Side-chain replacements in a minibinder for a lupin leucine-rich repeat protein

The target was a putative leucine-rich repeat domain, L domain-containing protein from Lupinus albus: MSFFKLIYTYIYLTRSSNEIRSIGLMFSFINRKRLNVYEVAKKLPQLCELTLYCCWYISKDFLEAIGICCPRIIKLNLCKGILKHEEINGDAFAIAKNMPQLKYLRLLGNKITNVGLLAILDGCPHLKWLHIVQCPYLNLKGSLLQRCFQIKYFQFDKKMLP

The starting binder had 90 residues: NSIDTIRITLGGAILFLEDVIEMFEEDLKKDPDDEEVKEILKAAREALKKGKARLKRTGKPDEIIVILVTPSQLANPAAFLKVMGETLEQ

Backbone model:
Amino acid sequence: MSFFKLIYTYIYLTRSSNEIRSIGLMFSFINRKRLNVYEVAKKLPQLCELTLYCCWYISKDFLEAIGICCPRIIKLNLCKGILKHEEINGDAFAIAKNMPQLKYLRLLGNKITNVGLLAILDGCPHLKWLHIVQCPYLNLKGSLLQRCFQIKYFQFDKKMLP
Amino acid sequence: NSIDTIRITLGGAILFLEDVIEMFEEDLKKDPDDEEVKEILKAAREALKKGKARLKRTGKPDEIIVILVTPSQLANPAAFLKVMGETLEQ
């Protein structure tokens, strides 16, 4: 399975003078371990914005590769959906460790817990926009919630609160 | 919180659905009692049938399919696939 199988989101990317700055991946399957995530990420060294919709088999390894190969990443919109096989906090730790310049984060349908969110807040000190939607393993209250309110544009779907 | 708009070609949707079925069939072999995977496969197979019927009816693989989804549908793969199937049926 090649990276280019979901070509429509890839095709809208600009061909500015040298580098792609924004990419949206929809329905992308880096499955069966056939696609080297570093080979993909290395082709995008100027990437600033990444959007992932319905990429149910893209692992934390891709997020790690993007963080390492794309040091200018500022915006991440991650809408994966919740699957039983997904590692809890895997995405969160990859983001926290590898994307310190991140300014905008949207998480929809993620297995992130309070531990993972705290890791992101600590690892991404420049975060200005945080939007959390349909993340049922979060229980925002107390000091963690207060930390989130320090972010200029914080939105949380209260339907997910116990 | 509101409605998201997702755009994909009809041909792209069919390829996506074929990949979904292939991957989750592999997962089902590893855990045959996984009810979540069974539900995803059922929805994906129904959507694929509708997508292929639409392609046969219209002959337009480059037709843009506009899928309107809520946050809860995006968060639930089976629910998303059902919406995709409904969109393809139109």
């Amino acid at each position: 399975m090649s990276f280019f199988k979901l070509i429509y989101t890839y095709i809208y990317l600009t061909r500015s003078s040298n580098e792609i700055r924004s990419i949206g991946l929809m329905f992308s399957f880096i499955n069966r371990k056939r696609l080297n995530v570093y080979e993909v990420a290395k082709k995008l060294p100027q990437l600033c914005e990444l959007t992932l919709y319905c990429c149910w088999y893209i692992s934390k390894d891709f997020l790690e590769a993007i963080g390492i190969c794309c040091p200018r990443i500022i915006k991440l919109n991650l809408c994966k959906g919740i699957l039983k096989h997904e590692e809890i906090n895997g995405d969160a730790f990859a983001i926290a460790k590898n994307m310190p310049q991140l300014k905008y984060l949207r998480l929809l349908g993620n297995k992130i817990t309070n531990v993972g969110l705290l890791a992101i807040l600590d690892g991404c000190p420049h975060l200005k926009w945080l939007h959390i939607v349909q993340c049922p393993y979060l229980n925002l209250k107390g000091s963690l919630l207060q930390r989130c309110f320090q972010i200029k544009y914080f939105q949380f779907d209260k339907k997910m609160l116990p | 919180n509101s409605i998201d708009t997702i755009r994909i070609t009809l041909g792209g949707a069919i390829l996506f659905l074929e990949d979904v079925i292939e991957m989750f069939e592999e997962d089902l072999k590893k855990d045959p009692d996984d009810e979540e995977v069974k539900e995803i496969l059922k929805a994906a197979r129904e959507a694929l049938k509708k997508g292929k019927a639409r392609l046969k009816r219209t002959g337009k693989p480059d037709e843009i399919i506009v899928i309107l989804v809520t946050p809860s549908q995006l968060a639930n793969p089976a629910a998303f696939l059902k919406v995709m199937g409904e969109t393809l049926e139109q």

The site combined target loops, bearing F27, W56, Y57 and L83, with strands bearing Y53 and L108. The binder met it with its first strand and four helices. Every structure and binding change described here was predicted by computation, not observed in an experiment.

Each trial made replacements in the baseline, the best binder so far.

In trial 1, the F16W and M23Q variant's predicted grip was about as tight as before. In helix 1, tryptophan covered target F27 and W56 as phenylalanine had, while glutamine gave up methionine's packing against target N31 and Y57. Neither replacement was kept.

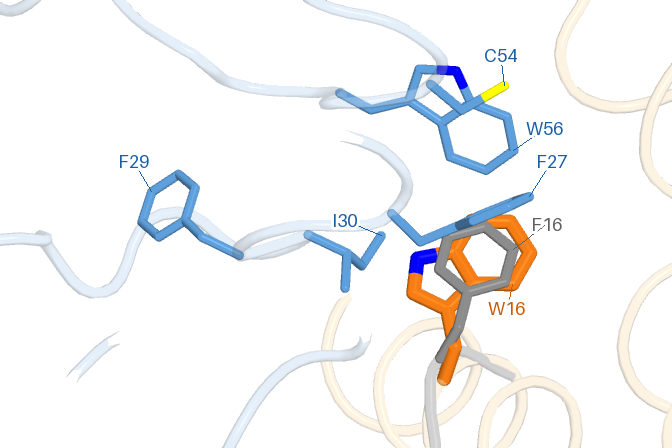
F16W near target F27 and W56, with the old side chain gray, the new one orange and target residues blue. These views use one predicted model apiece and draw its polar contacts as dashes; only those that persist from model to model count as bonds in the text.

In trial 2, M23Q, E36Q and E89A left a stronger predicted binder, which became the baseline. This time binder Q23 lay against target F29, R32 and Y57. In helix 2, Q36 kept glutamate's hydrogen bond to the target's K84 backbone and added one to that of I82, plausibly because an amide can donate as well as accept. Binder position 89 made no lasting contact. No replacement's contribution was isolated.

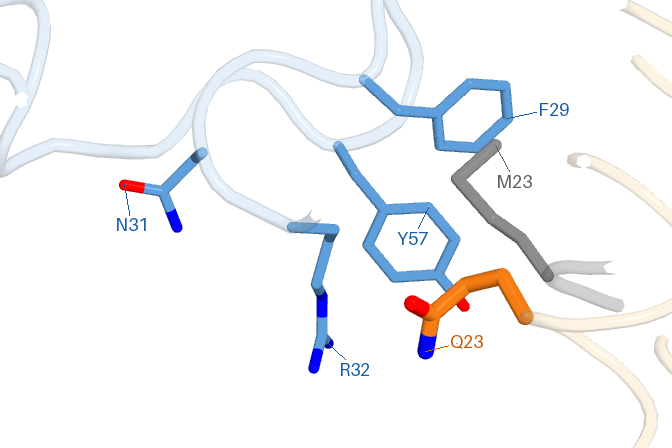
M23Q beside target F29, N31, R32 and Y57.

In trial 3, with D27A, L74E and A75L, the binder's modelled hold was far weaker. No reliable placement emerged, so the new contacts were unknown. Alanine could not make binder D27's hydrogen bonds to target Y57 and H85, and glutamate probably suited target Y53 and L108 less well than the nonpolar leucine had.

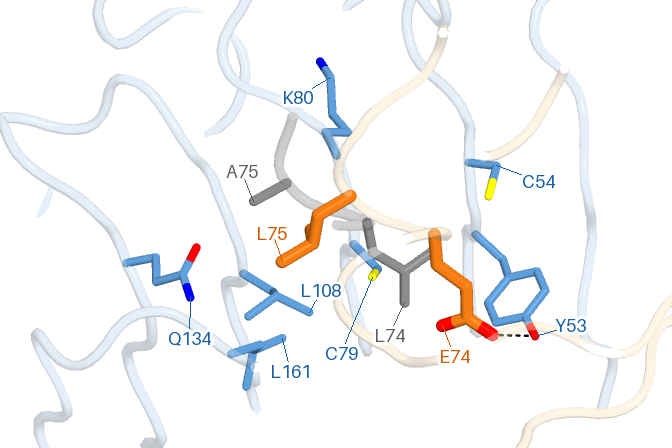
L74E and A75L near target Y53, L108 and Q134.

In trial 4, predicted binding by the V37T, L74Y and A75W variant trailed the baseline by a wide margin. In helix 3, tyrosine retained leucine's partners, but tryptophan lost alanine's backbone hydrogen bond to target I82, and the binder moved. Added bulk may have pushed the backbones apart. Threonine lost only a glancing contact with target H85.

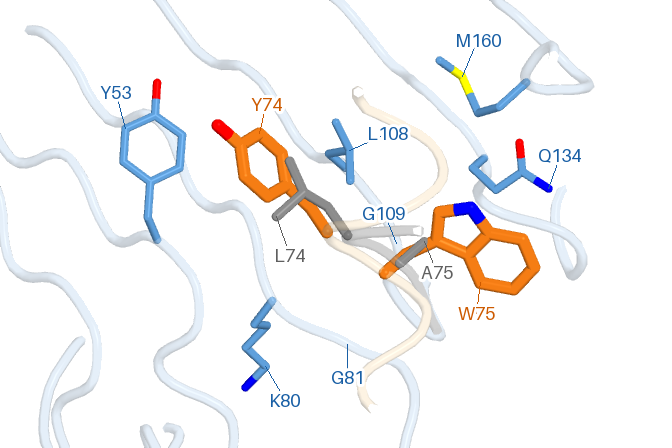
L74Y and A75W near target Y53, L108, G109 and Q134.

For trial 5, D4A, I8K and F24I, the computed verdict was strongly unfavorable. In strand 1, alanine lost the hydrogen bond to target Y53, and lysine brought a charge beside the nonpolar target F27. Binder F24 had spanned target W56, Y57 and L83, whereas isoleucine reached only Y57. Any of these could have contributed.

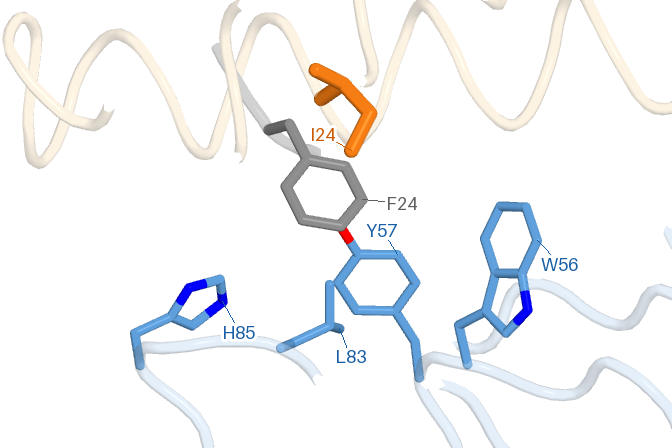
F24I beside target W56, Y57 and L83.

Trial 6, G12A with F16W, had a neutral predicted binding outlook. Alanine gained a contact with target Y8, and tryptophan matched phenylalanine's packing against target F27, F29 and W56. The larger ring apparently added little, and the baseline stood.

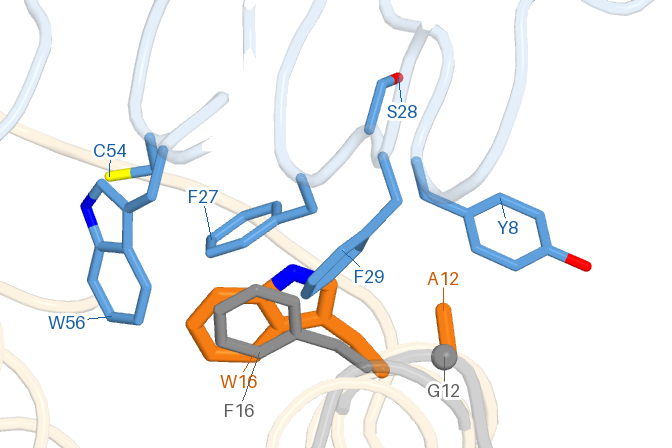
G12A and F16W near target Y8, F27, F29 and W56.

In trial 7, the F16N and D27N variant's modelled grip was neither clearly tighter nor looser. The binder shifted, its N16 trading contact with target F29 and W56 for a hydrogen bond to the target's M26 backbone. Binder N27 still bonded to target Y57 but no longer to H85. Gains may have offset losses, and neither replacement was kept.

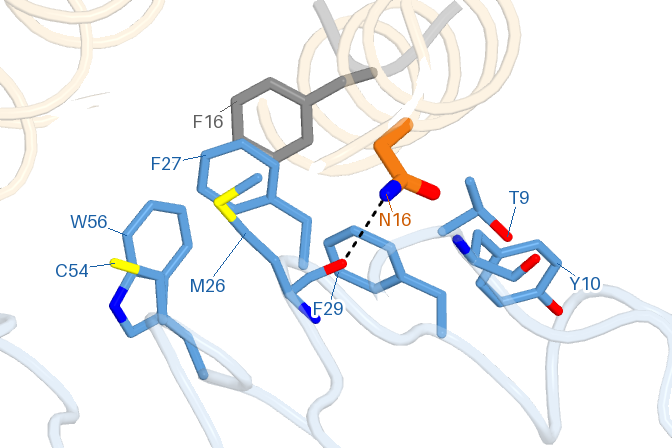
F16N near target M26, F27, F29 and W56.

In trial 8, R7L, Q36N and A75L left a far weaker predicted binder. Asparagine, a carbon shorter than glutamine, lost the bonds to the target backbone at I82 and K84. Binder L75 reached target L108 and G109 but lost its backbone bond to I82 as the binder moved. Binder R7 had only grazed the target, so the lost bonds seemed the likelier cause.

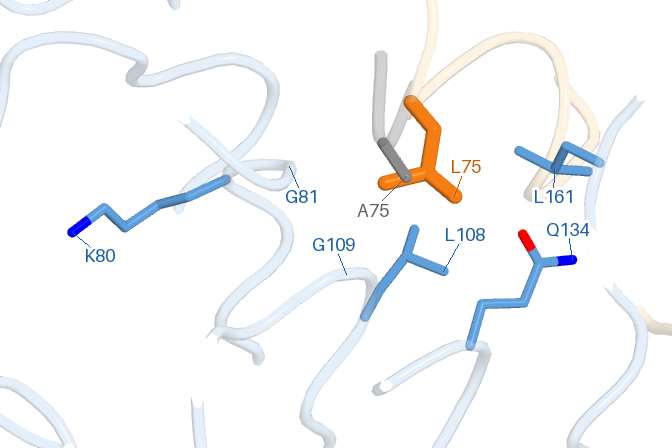
A75L beside target L108, G109 and Q134.

In trial 9, with F24Y and A75L, the computed hold was weaker. Tyrosine lost phenylalanine's contact with target L83, and leucine again lacked the backbone bond to target I82 in a displaced binder. This recurring loss suggested that a side chain's size can govern a bond made by its backbone.

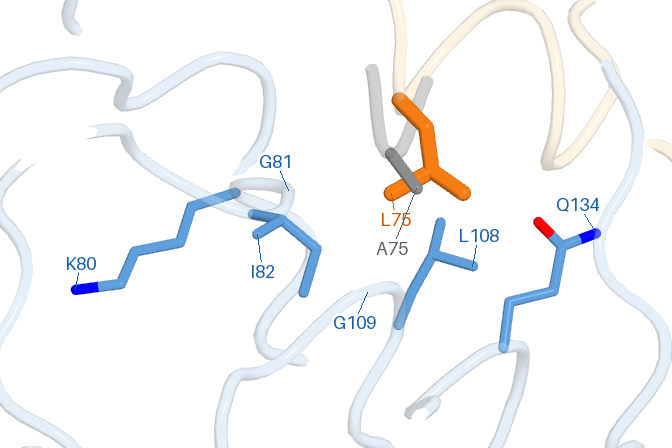
A75L near target I82, L108, G109 and Q134.

In trial 10, expected binding by the D19S, F24Y and F80Q variant fell behind the baseline. Serine kept aspartate's contact with target F29, while tyrosine again missed target L83. In helix 4, glutamine retained target F27, C54 and W56 and added a hydrogen bond to W56, though an amide may suit that nonpolar patch less well than a ring.

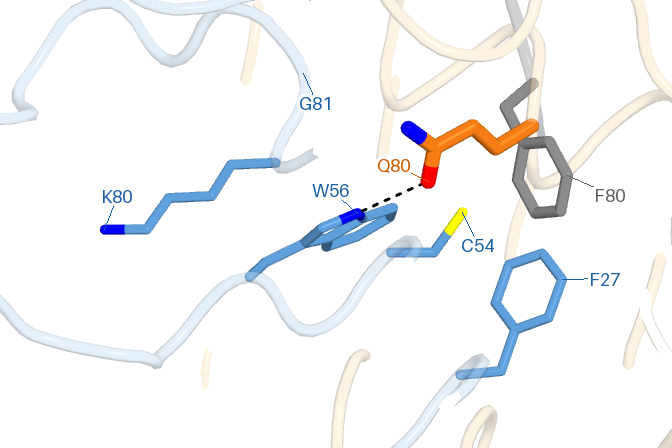
F80Q beside target F27, C54 and W56.

For trial 11, I6V, D34E and I40K, the predicted verdict was unfavorable. The binder shifted, and valine kept target Y53 but lost isoleucine's contacts with target M26 and F27. Binder positions 34 and 40 only brushed the target before and after, although that did not rule out a role for them.

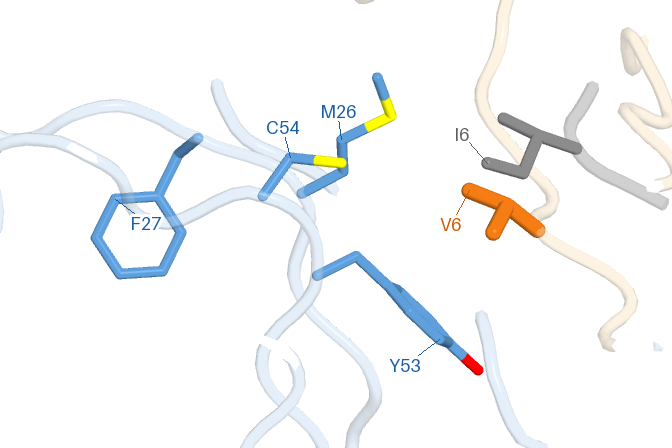
I6V near target M26, F27 and Y53.

Trial 12, S2E with F16Y, had a positive predicted binding outlook and became the baseline. Tyrosine exchanged target F29 and W56 for M26 and S28, kept F27, and hydrogen-bonded to the target's C54 backbone, presumably through its hydroxyl. The binder resettled, its D4 forming a salt bridge with target R106, while its new E2 made only faint contacts.

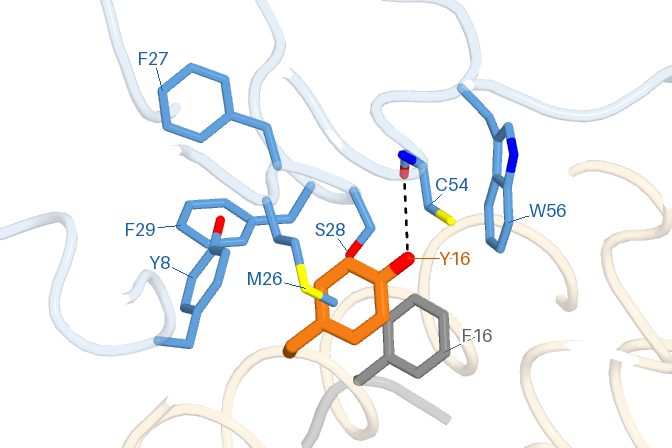
F16Y near target M26, F27, S28 and C54.

In trial 13, the I6V, R7W and I64V variant's modelled grip was looser than before. Tryptophan lost arginine's packing against target Y10, and the binder moved, breaking its D4 salt bridge to target R106. Binder V6 now gained target M26 and F27, so lost packing there could not explain both this result and trial 11. Binder position 64 stayed off the interface.

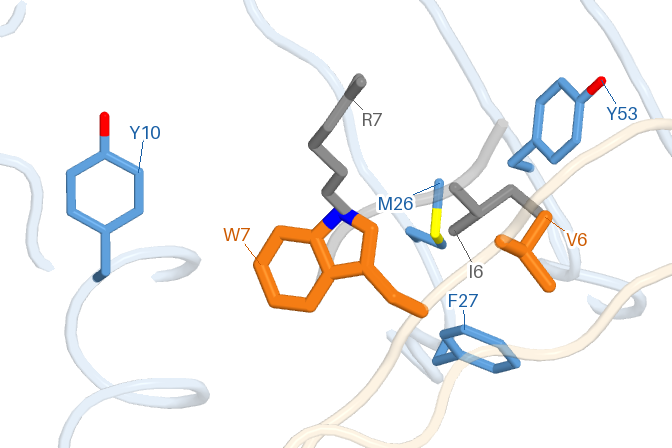
I6V and R7W near target Y10, M26, F27 and Y53.

In trial 14, I6V, D19N and S72N left a weaker predicted binder. The asparagines gave up binder D19's salt bridge to target R34 and binder S72's hydrogen bond to target Q134. Valine gained target F27, but the binder shifted and again lost its D4 salt bridge. The polar losses may have outweighed the new packing.

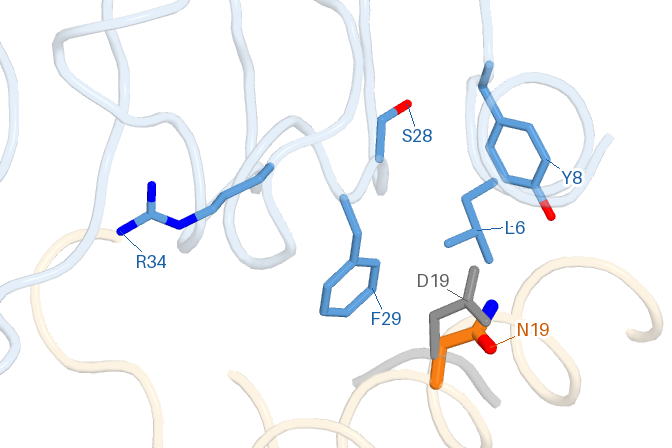
D19N beside target F29 and R34.

In trial 15, with D19W, K38Q and P71S, the computed hold was stronger, and all three entered the baseline. Tryptophan surrendered the salt bridge but spread across target T9, Y10, F27, S28 and I30. Serine made only light contacts where proline had rested on target V133, and binder position 38 made no steady ones. The broad indole ring was thus the likeliest contributor, though it was not tested alone.

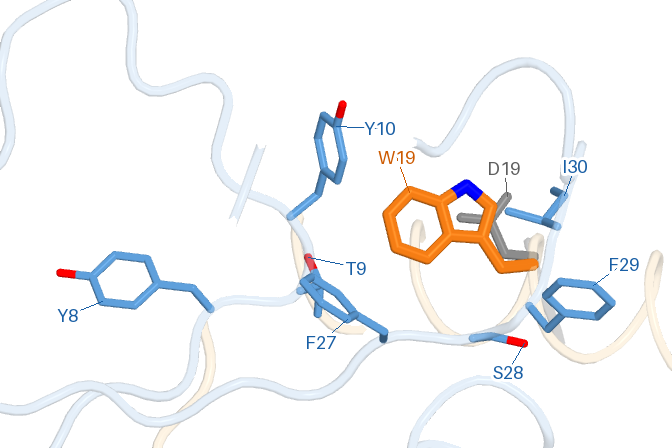
D19W among target T9, Y10, F27, S28 and I30.

In trial 16, predicted binding by the D4K, F80Y and L81Q variant lagged far behind the baseline. Lysine put a positive charge near target R106, probably turning attraction into repulsion. In helix 4, tyrosine traded target M26 for F27 and W56, while glutamine largely lost leucine's packing against W56.

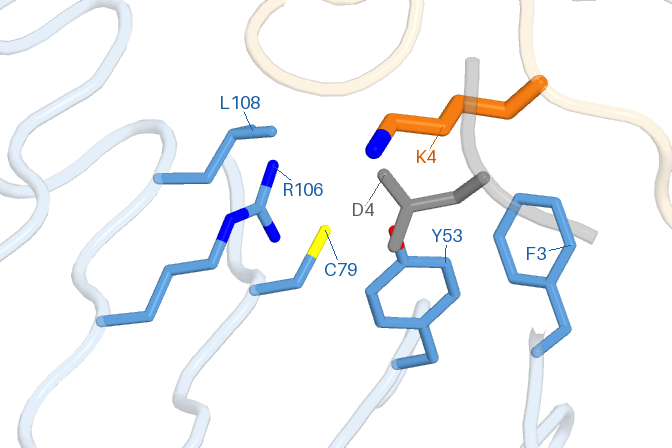
D4K near target Y53 and R106.

For trial 17, D4E and Y16F, the modelled verdict was unfavorable. Glutamate preserved aspartate's contacts with target Y53 and R106, whereas phenylalanine lost the bond to the target's C54 backbone, and the binder shifted. Together with trial 12, this suggested that the hydroxyl helped position the binder, although a cost from the longer glutamate remained possible.

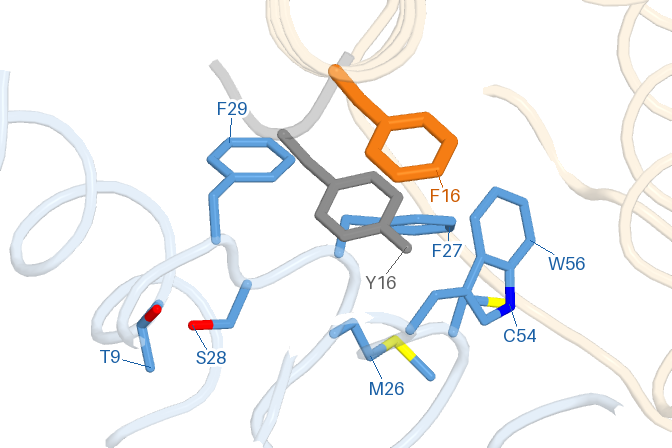
Y16F near target F27, F29, C54 and W56.

The best design came from trial 15 and was predicted to bind far better than the start. It carried S2E, F16Y, D19W, M23Q, E36Q, K38Q, P71S and E89A: NEIDTIRITLGGAILYLEWVIEQFEEDLKKDPDDEQVQEILKAAREALKKGKARLKRTGKPDEIIVILVTSSQLANPAAFLKVMGETLAQ

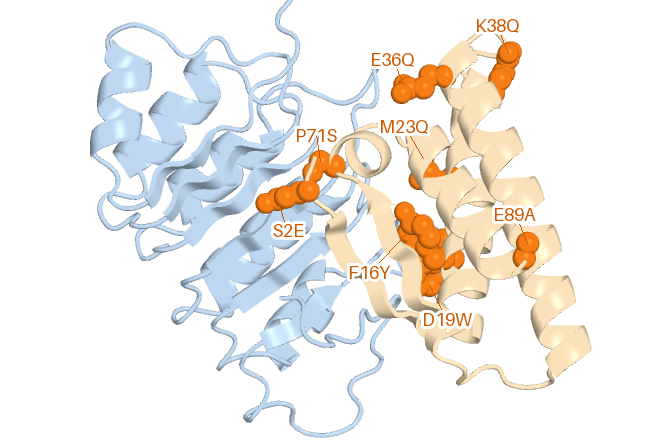
The final complex, with the target pale blue, the binder pale orange and side chains that differ from the start as orange spheres.

Because replacements came in groups, the preferences at single positions remained inferences. In binder helix 1, the predictions favored aromatic side chains: Y16 bonding to the target's C54 backbone, W19 covering the loops around target Y10 and F27, and F24 spanning target W56, Y57 and L83. They also favored an amide long enough to reach the target's I82 and K84 backbone from binder position 36, and acidic binder residues at 2 and 4 facing target R106. Binder L74, F80 and L81 supplied nonpolar packing, while the small binder A75 sat backbone to backbone with target I82.

The predictions disfavored binders with bulk at 75, a positive charge at 4, a shorter side chain at 6 or 36, isoleucine or tyrosine at 24, or more polar residues at 74, 80 and 81.